# Nanobody substitutions on a strand-rich face of a dehydratase

The surface covered by this nanobody was made mostly of β-strands, with many charged side chains around a tyrosine and a few leucines. It belongs to 3-hydroxyacyl-[acyl-carrier-protein] dehydratase from a Gammaproteobacteria bacterium. All structures and effects on binding described here were computed by a prediction model, so they are plausible guesses rather than measurements.

Target sequence: MHPTPELVLPHQGPMRMISQVLTHNSEHIHCNACIRADNPLLVGACLPAYVGIELLAQASGLLLGARRQDTDTPGPGAIVQIKSFRLQEADIPVGTTLHVRAYFEAGNTEAALFTGEVLLNDQQILEGSLMIALLEENGA

Starting nanobody: QVQLQESGGGLVQAGGSLRLSCAASGSSVSSYRMTWYRQAPGKQREWVATMLKSGSTDYASSVEGRFTLSRDNAKNTVYLQMNSLKPEDTAVYYCNLRKLDDSYWGQGTQVTVSS

Computed backbone of the complex, before any changes:
């Protein structure tokens, strides 16, 4: 029996870039992402390095969901704001496996600040800071 | 204002040890995430190790088992104990404090590992 909480991946199909959650706790999540040929954000056969912000957002949303581990159904998170990011250009063709680490910095179960990095073989190709929150339909 | 001061770098033979220090002022090292990065000439900055507010630690695969983070809250200092050093560990090591969406950096300390 698997006693560790499993994270529900919020997207199905090509929009999901996270492949596996490798580890997580209340402060941190570590995921990998194998870049699939059906990734809608490819430019040619390569992923632009700035798309790493989406990887960081997806990992952060998974951690927010895990922190909201409520018996009711928690809603998915969405990017409210990109506070900052720093980018190193890299060649990221289809089939590349990236690692993303996201850290909870501050907030509550509805909105939280996350920071983190996207790595290729321990080399940082992106670091960033973003606010993740539940987006209610029609601004409520 | 948050300021970070790294120290403890130097020249060491392969297999040797060094302990790097990051002394902070203007913020407590236990209130925010503290991270070590390193950068060798001509290479991109590499993540080395992170200490979370809780004291939990996480390490890059290239250093796990050899490097250990610790902190001394009374001295407001984070330490990186580096054992079994290899020539590929040669780099300038930078301490980072993330205070919410603000990032603060020290000026770096050189570590050189000779074979």
């Amino acid at each position: 029996m698997h006693p560790t909480p499993e994270l529900v991946l919020p997207h199905q199909g090509p929009m999901r870039m996270i492949s596996q959650v490798l580890t997580h706790n209340s402060e941190h999540i570590h995921c990998n992402a194998c870049i699939r040929a059906d990734n809608p954000l490819l430019v040619g056969a390569c992923l632009p390095a700035y798309v790493g912000i989406e990887l960081l957002a997806q990992a952060s949303g998974l951690l927010l969901g895990a922190r909201r581990q409520d018996t009711d159904t928690p809603g998915p998170g969405a990017i409210v704001q990109i506070k900052s990011f720093r980018l190193q250009e890299a060649d990221i063709p289809v089939g590349t496996t990236l690692h993303v680490r996201a850290y909870f910095e501050a907030g509550n179960t509805e909105a939280a600040l996350f920071t983190g990095e996207v790595l290729l073989n321990d080399q940082q190709i992106l670091e960033g800071s973003l606010m993740i929150a539940l987006l209610e339909e029609n601004g409520a | 204002q948050v300021q970070l001061q790294e120290s403890g770098g130097g020249l060491v033979q392969a297999g040797g040890s060094l302990r790097l220090s990051c002394a902070a002022s203007g913020s407590s090292v236990s209130s925010y995430r503290m991270t070590w990065y390193r950068q060798a000439p001509g290479k991109q900055r590499e993540w080395v190790a992170t200490m979370l507010k809780s004291g939990s630690t996480d390490y890059a695969s290239s250093v796990e088992g050899r490097f250990t983070l610790s902190r001394d809250n009374a001295k407001n200092t984070v330490y990186l104990q580096m054992n079994s050093l290899k020539p590929e560990d040669t780099a300038v090591y930078y301490c980072n404090l993330r205070k919410l969406d603000d990032s603060y950096w020290g000026q770096g300390t050189q570590v050189t590992v000779s074979s």

Numbering is sequential along each chain and follows no antibody scheme. At the start, the binder's loops (CDRs) formed salt bridges from R33 to target E105 and E117, from D58 to target R101, and from R98 to target E127. Its framework residue W47 lay against target R101 and L119. Each design made substitutions in the parent sequence, meaning the best binder up to that point.

1. L52→K + K53→Y made predicted binding weaker. In CDR2, L52 had rested against target E27 and Y103, while K53 grazed target E27, F104 and E105. The variant could not be placed reliably, leaving its contacts unknown. Losing a nonpolar neighbour of the tyrosine may have mattered, but neither substitution was tested alone.

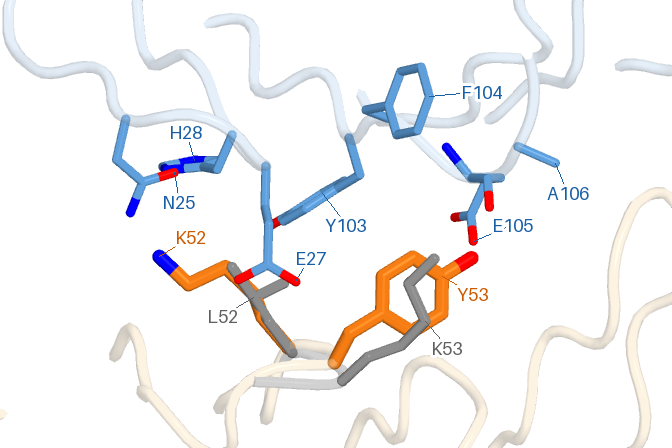
L52→K + K53→Y overlaid on the earlier pose near target E27, Y103 and E105, with old side chains gray, new ones orange and target residues blue. Each close-up shows one of several predicted models, with close polar atoms joined by dashes; the text counts only contacts that most of the models share.

2. M34→T + S103→Q was expected to help, and this design became the parent sequence. Binder position 34 in CDR1 had no consistent target contact before or after, while the new Q103 in CDR3 just reached target E127. Elsewhere, hydrogen bonds appeared from the binder's L100 backbone to target E105 and from its D101 to target S84, and its R33 lost the salt bridge to target E117. The benefit may have come indirectly, through a shift in the loops.

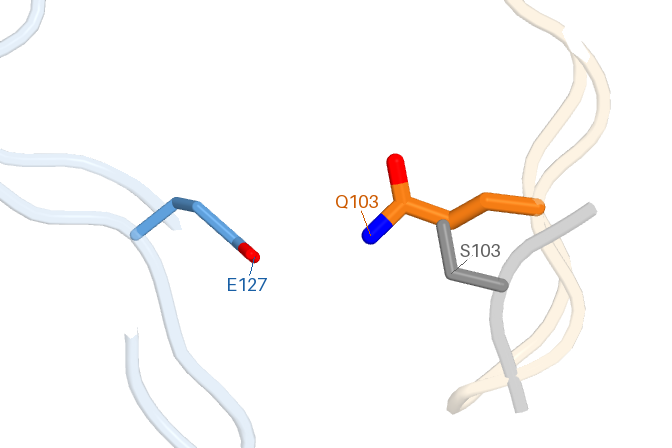
S103→Q beside target E127.

3. With D58→P + R98→Q, predicted binding was much weaker. D58 in CDR2 had paired with target R101, and R98 in CDR3 had paired with target E127 while leaning on T115. No dependable pose emerged. Removing both charges was a likely cause, though proline could also have strained the backbone.

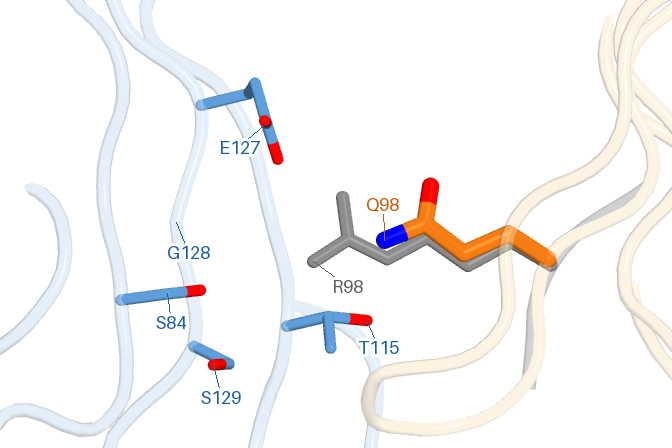
R98→Q overlaid on the earlier pose near target T115 and E127.

4. S31→A + L52→I was expected to give a stronger binder, and both substitutions were carried forward. Position 31 in CDR1 made no lasting contact either way. I52 kept leucine's contacts with target E27 and Y103 but dropped one that the parent sequence had made with H28, and binder S54 lost its backbone hydrogen bond to target E27. These changes did not explain the gain.

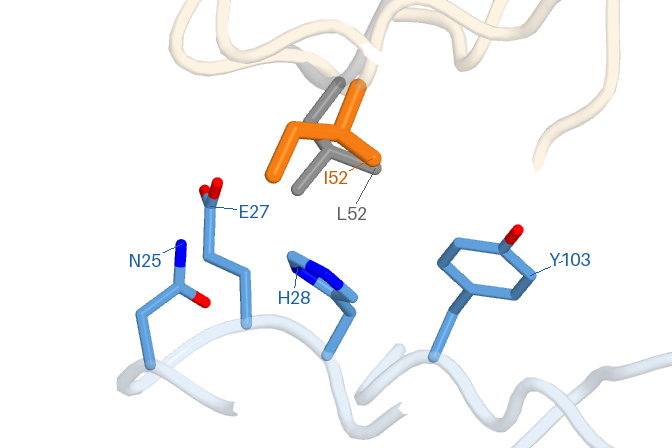
L52→I among target E27, H28 and Y103.

5. D58→I + R98→Q was expected to hurt badly. The salt bridges to target R101 and E127 again lost their binder partners, and the model found no convincing placement. Since this happened with isoleucine too, proline was probably not the whole problem in design 3.

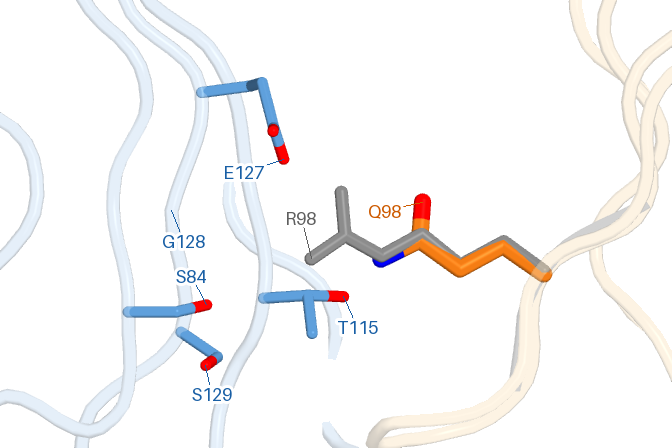
R98→Q superimposed on the earlier pose, with target T115, E127 and S129.

6. R98→N + L100→E weakened predicted binding. The short, neutral N98 lost the salt bridge to target E127 and only brushed E105 and T115. Also in CDR3, E100 retained leucine's contacts with target E105 and L113, including the backbone hydrogen bond to E105, but lost contact with K83. Either substitution could have been responsible.

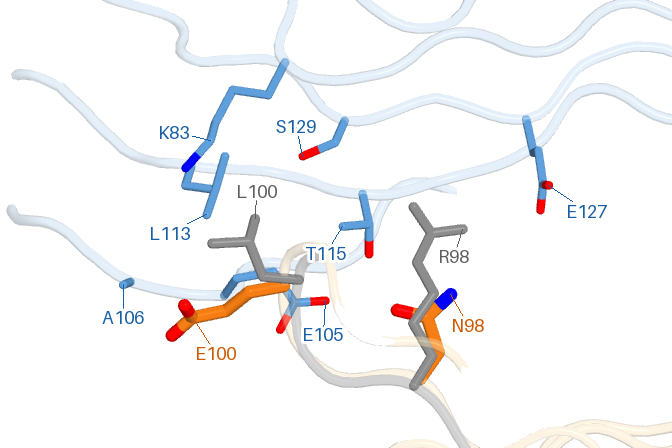
R98→N + L100→E facing target K83, E105, L113, T115 and E127.

7. T50→F was expected to make a much weaker binder. The small CDR2 threonine had only skimmed target Y103, and with phenylalanine the binding position became uncertain. A rigid ring may have been too bulky for this space.

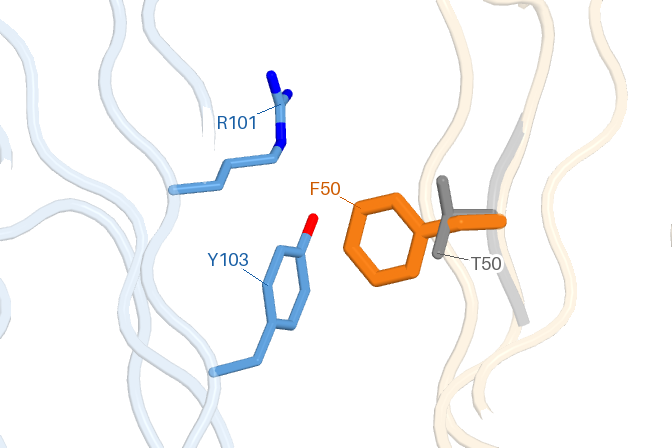
T50→F near target R101 and Y103.

8. After L100→D, predicted binding was far weaker. Leucine had nestled against target K83, E105 and L113, whereas the aspartate variant had no trustworthy pose. A short acidic side chain would offer less nonpolar surface to L113 and put negative charge near E105, both plausible penalties.

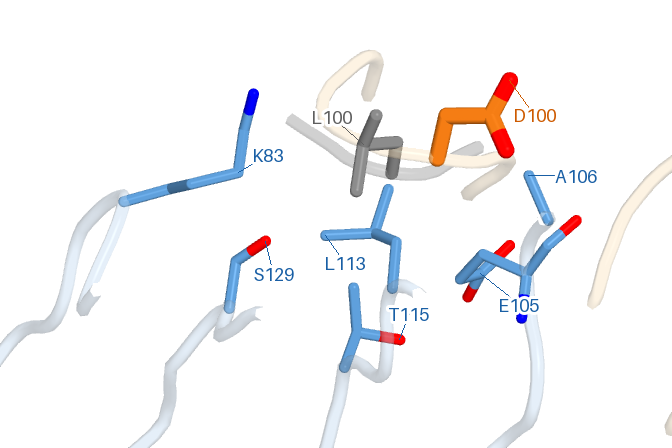
L100→D beside target K83, E105 and L113.

9. K53→I + R98→E was expected to hurt greatly, and the complex could not be modelled with confidence. Binder K53 had made only glancing contact with target E27. The charge reversal at 98 was the likelier cause, since it could turn attraction to target E127 into repulsion, but this design did not separate the two.

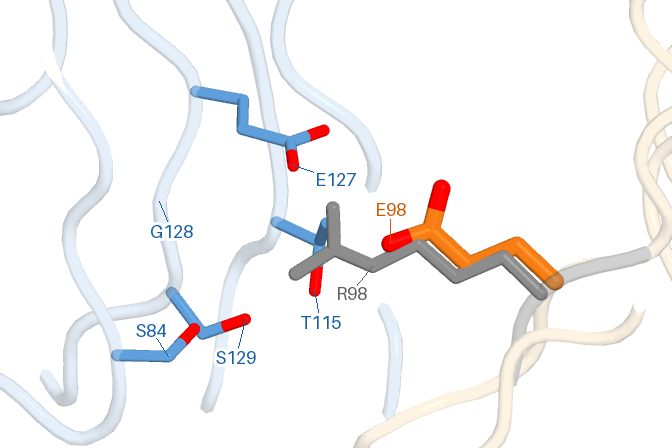
R98→E near target T115 and E127.

10. S56→F gave weaker predicted binding. The CDR2 serine had lightly touched target N25, and phenylalanine lay against target H28 instead. The contacts did not account for the loss, showing that a new contact need not mean a better design.

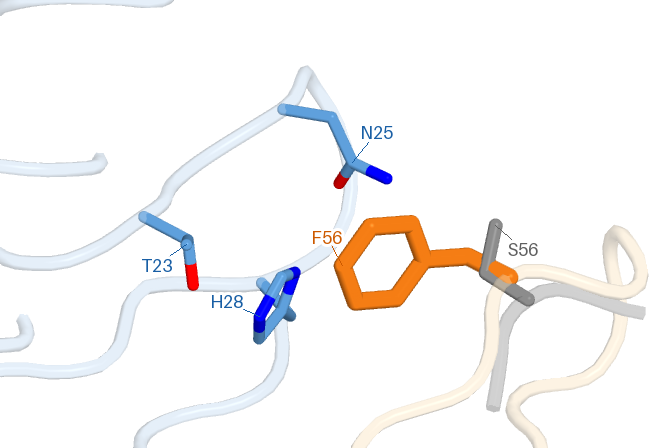
S56→F with target T23, N25 and H28.

11. T50→R was expected to hurt. Where threonine had hardly reached target Y103, arginine pressed against it, hydrogen-bonded to it and formed a salt bridge with target E117. Binder S62 also gained a hydrogen bond to target D122. These additions left the result unexplained, although fitting a long, charged side chain here may have cost more than they returned.

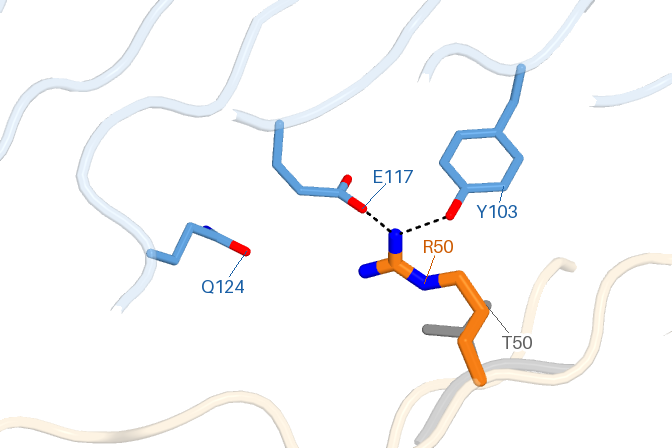
T50→R among target Y103, E117 and Q124.

12. The design with D58→E + R98→N was expected to be a far weaker binder. E58 preserved the salt bridge to target R101, added hydrogen bonds to target T23 and H30, and lay against H28 and H30. N98, however, lost arginine's hold on target T115 and E127 and found no stable replacement. That loss seemed the more likely cause, though E58 was never tested alone.

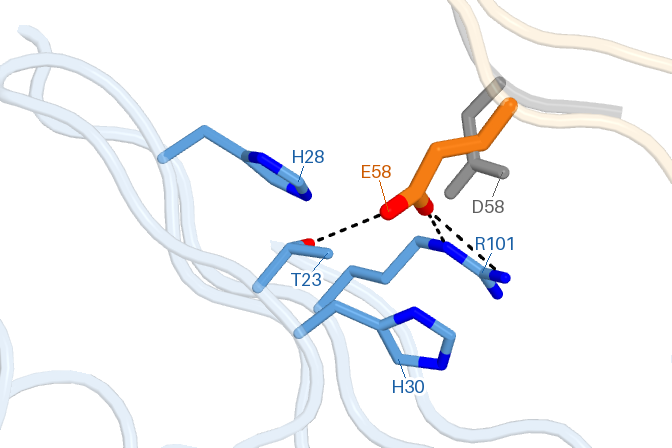
D58→E near target T23, H28, H30 and R101.

13. S56→Y made predicted binding much weaker. Like phenylalanine, tyrosine exchanged a faint contact with target N25 for a place against H28. Binder L100 also lost contact with target K83, while binder R45 no longer sat near the like-charged target R86. Both aromatic substitutions at 56 fared poorly, perhaps because a ring there disturbed how the nanobody sat.

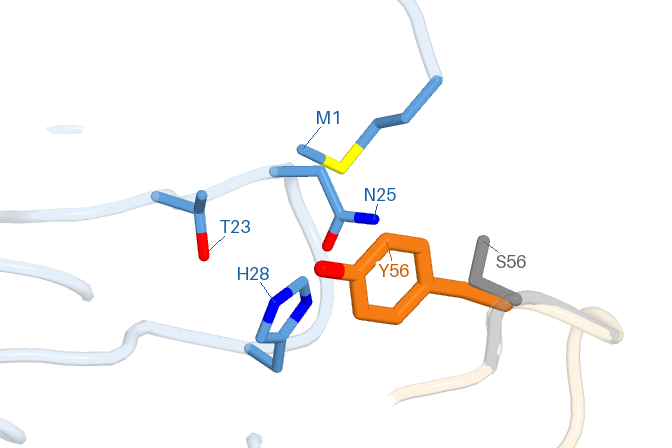
S56→Y with target M1, T23, N25 and H28.

14. With I52→L + L100→E, predicted binding was far weaker. This undid part of design 4 beside target E27 and Y103, and put an acid where leucine had met target K83, E105 and L113. No reliable pose was found. The result fitted a preference against acids at 100, but the reversion at 52 may have contributed.

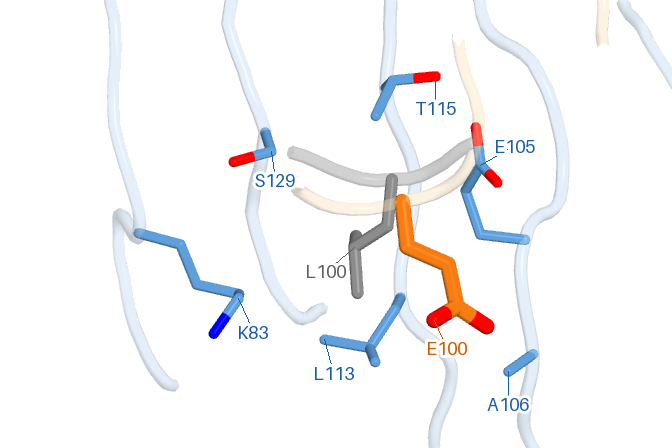
L100→E overlaid on the earlier pose near target K83, E105 and L113.

15. R98→I was expected to hurt severely. Isoleucine only grazed target E127, giving up both the salt bridge and the contact with T115. Nearby, binder L100 lost its contact with target K83 and its backbone hydrogen bond to E105. This substitution isolated position 98 and suggested that arginine helped seat CDR3 as well as pairing charges.

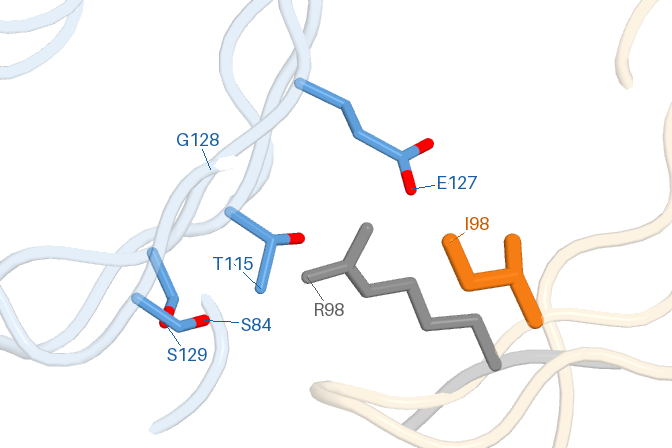
R98→I facing target T115 and E127.

16. T50→N made predicted binding stronger and was kept. Asparagine turned threonine's slight touch on target Y103 into a hydrogen bond. In the binder's framework, Y37 settled against target Q124, W47 gained contact and a hydrogen bond with target E117, and R45 was no longer close to target R86. A compact polar side chain apparently reached the tyrosine without the bulk of phenylalanine or arginine.

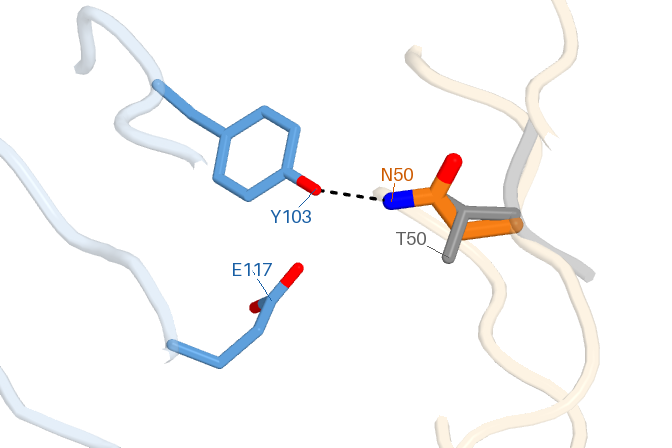
T50→N beside target Y103 and E117.

Design 16 was the best overall, carrying S31→A + M34→T + T50→N + L52→I + S103→Q. Its interface was modelled with confidence, and it was expected to be a much stronger binder than the starting nanobody.

Final nanobody: QVQLQESGGGLVQAGGSLRLSCAASGSSVSAYRTTWYRQAPGKQREWVANMIKSGSTDYASSVEGRFTLSRDNAKNTVYLQMNSLKPEDTAVYYCNLRKLDDQYWGQGTQVTVSS

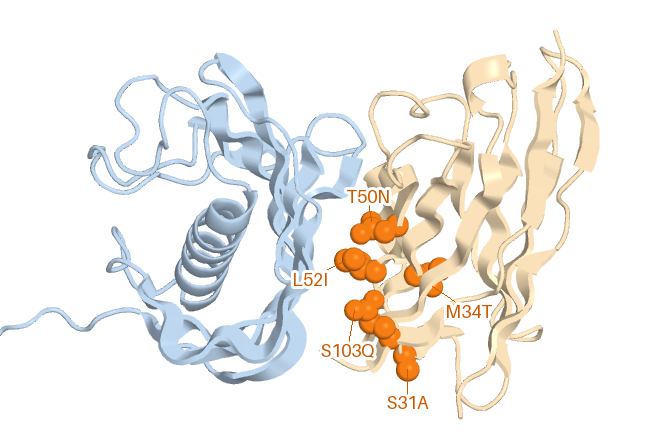
The whole final complex, with the target pale blue, the binder pale orange and side chains that differ from the start as orange spheres.

For this target, the predictions favored a binder that matched the surface charges: R98 opposite target E127, an acid at 58 opposite target R101, and R33 opposite target E105. Support was clearest for R98, since 58 was only changed together with it and 33 was never varied. Around target Y103, they favored a compact hydrogen-bonding asparagine at binder position 50 and probably a nonpolar residue at 52, where isoleucine arrived alongside another substitution. Leucine at binder position 100 suited the patch formed by target K83, E105 and L113. The binder's framework residues Y37 and W47 also carried part of the modelled interface, though no alternatives were tried. The predictions argued against replacing R98, placing acids at 100, putting large side chains at 50 or adding aromatic rings at 56, even when the new residue made extra contacts.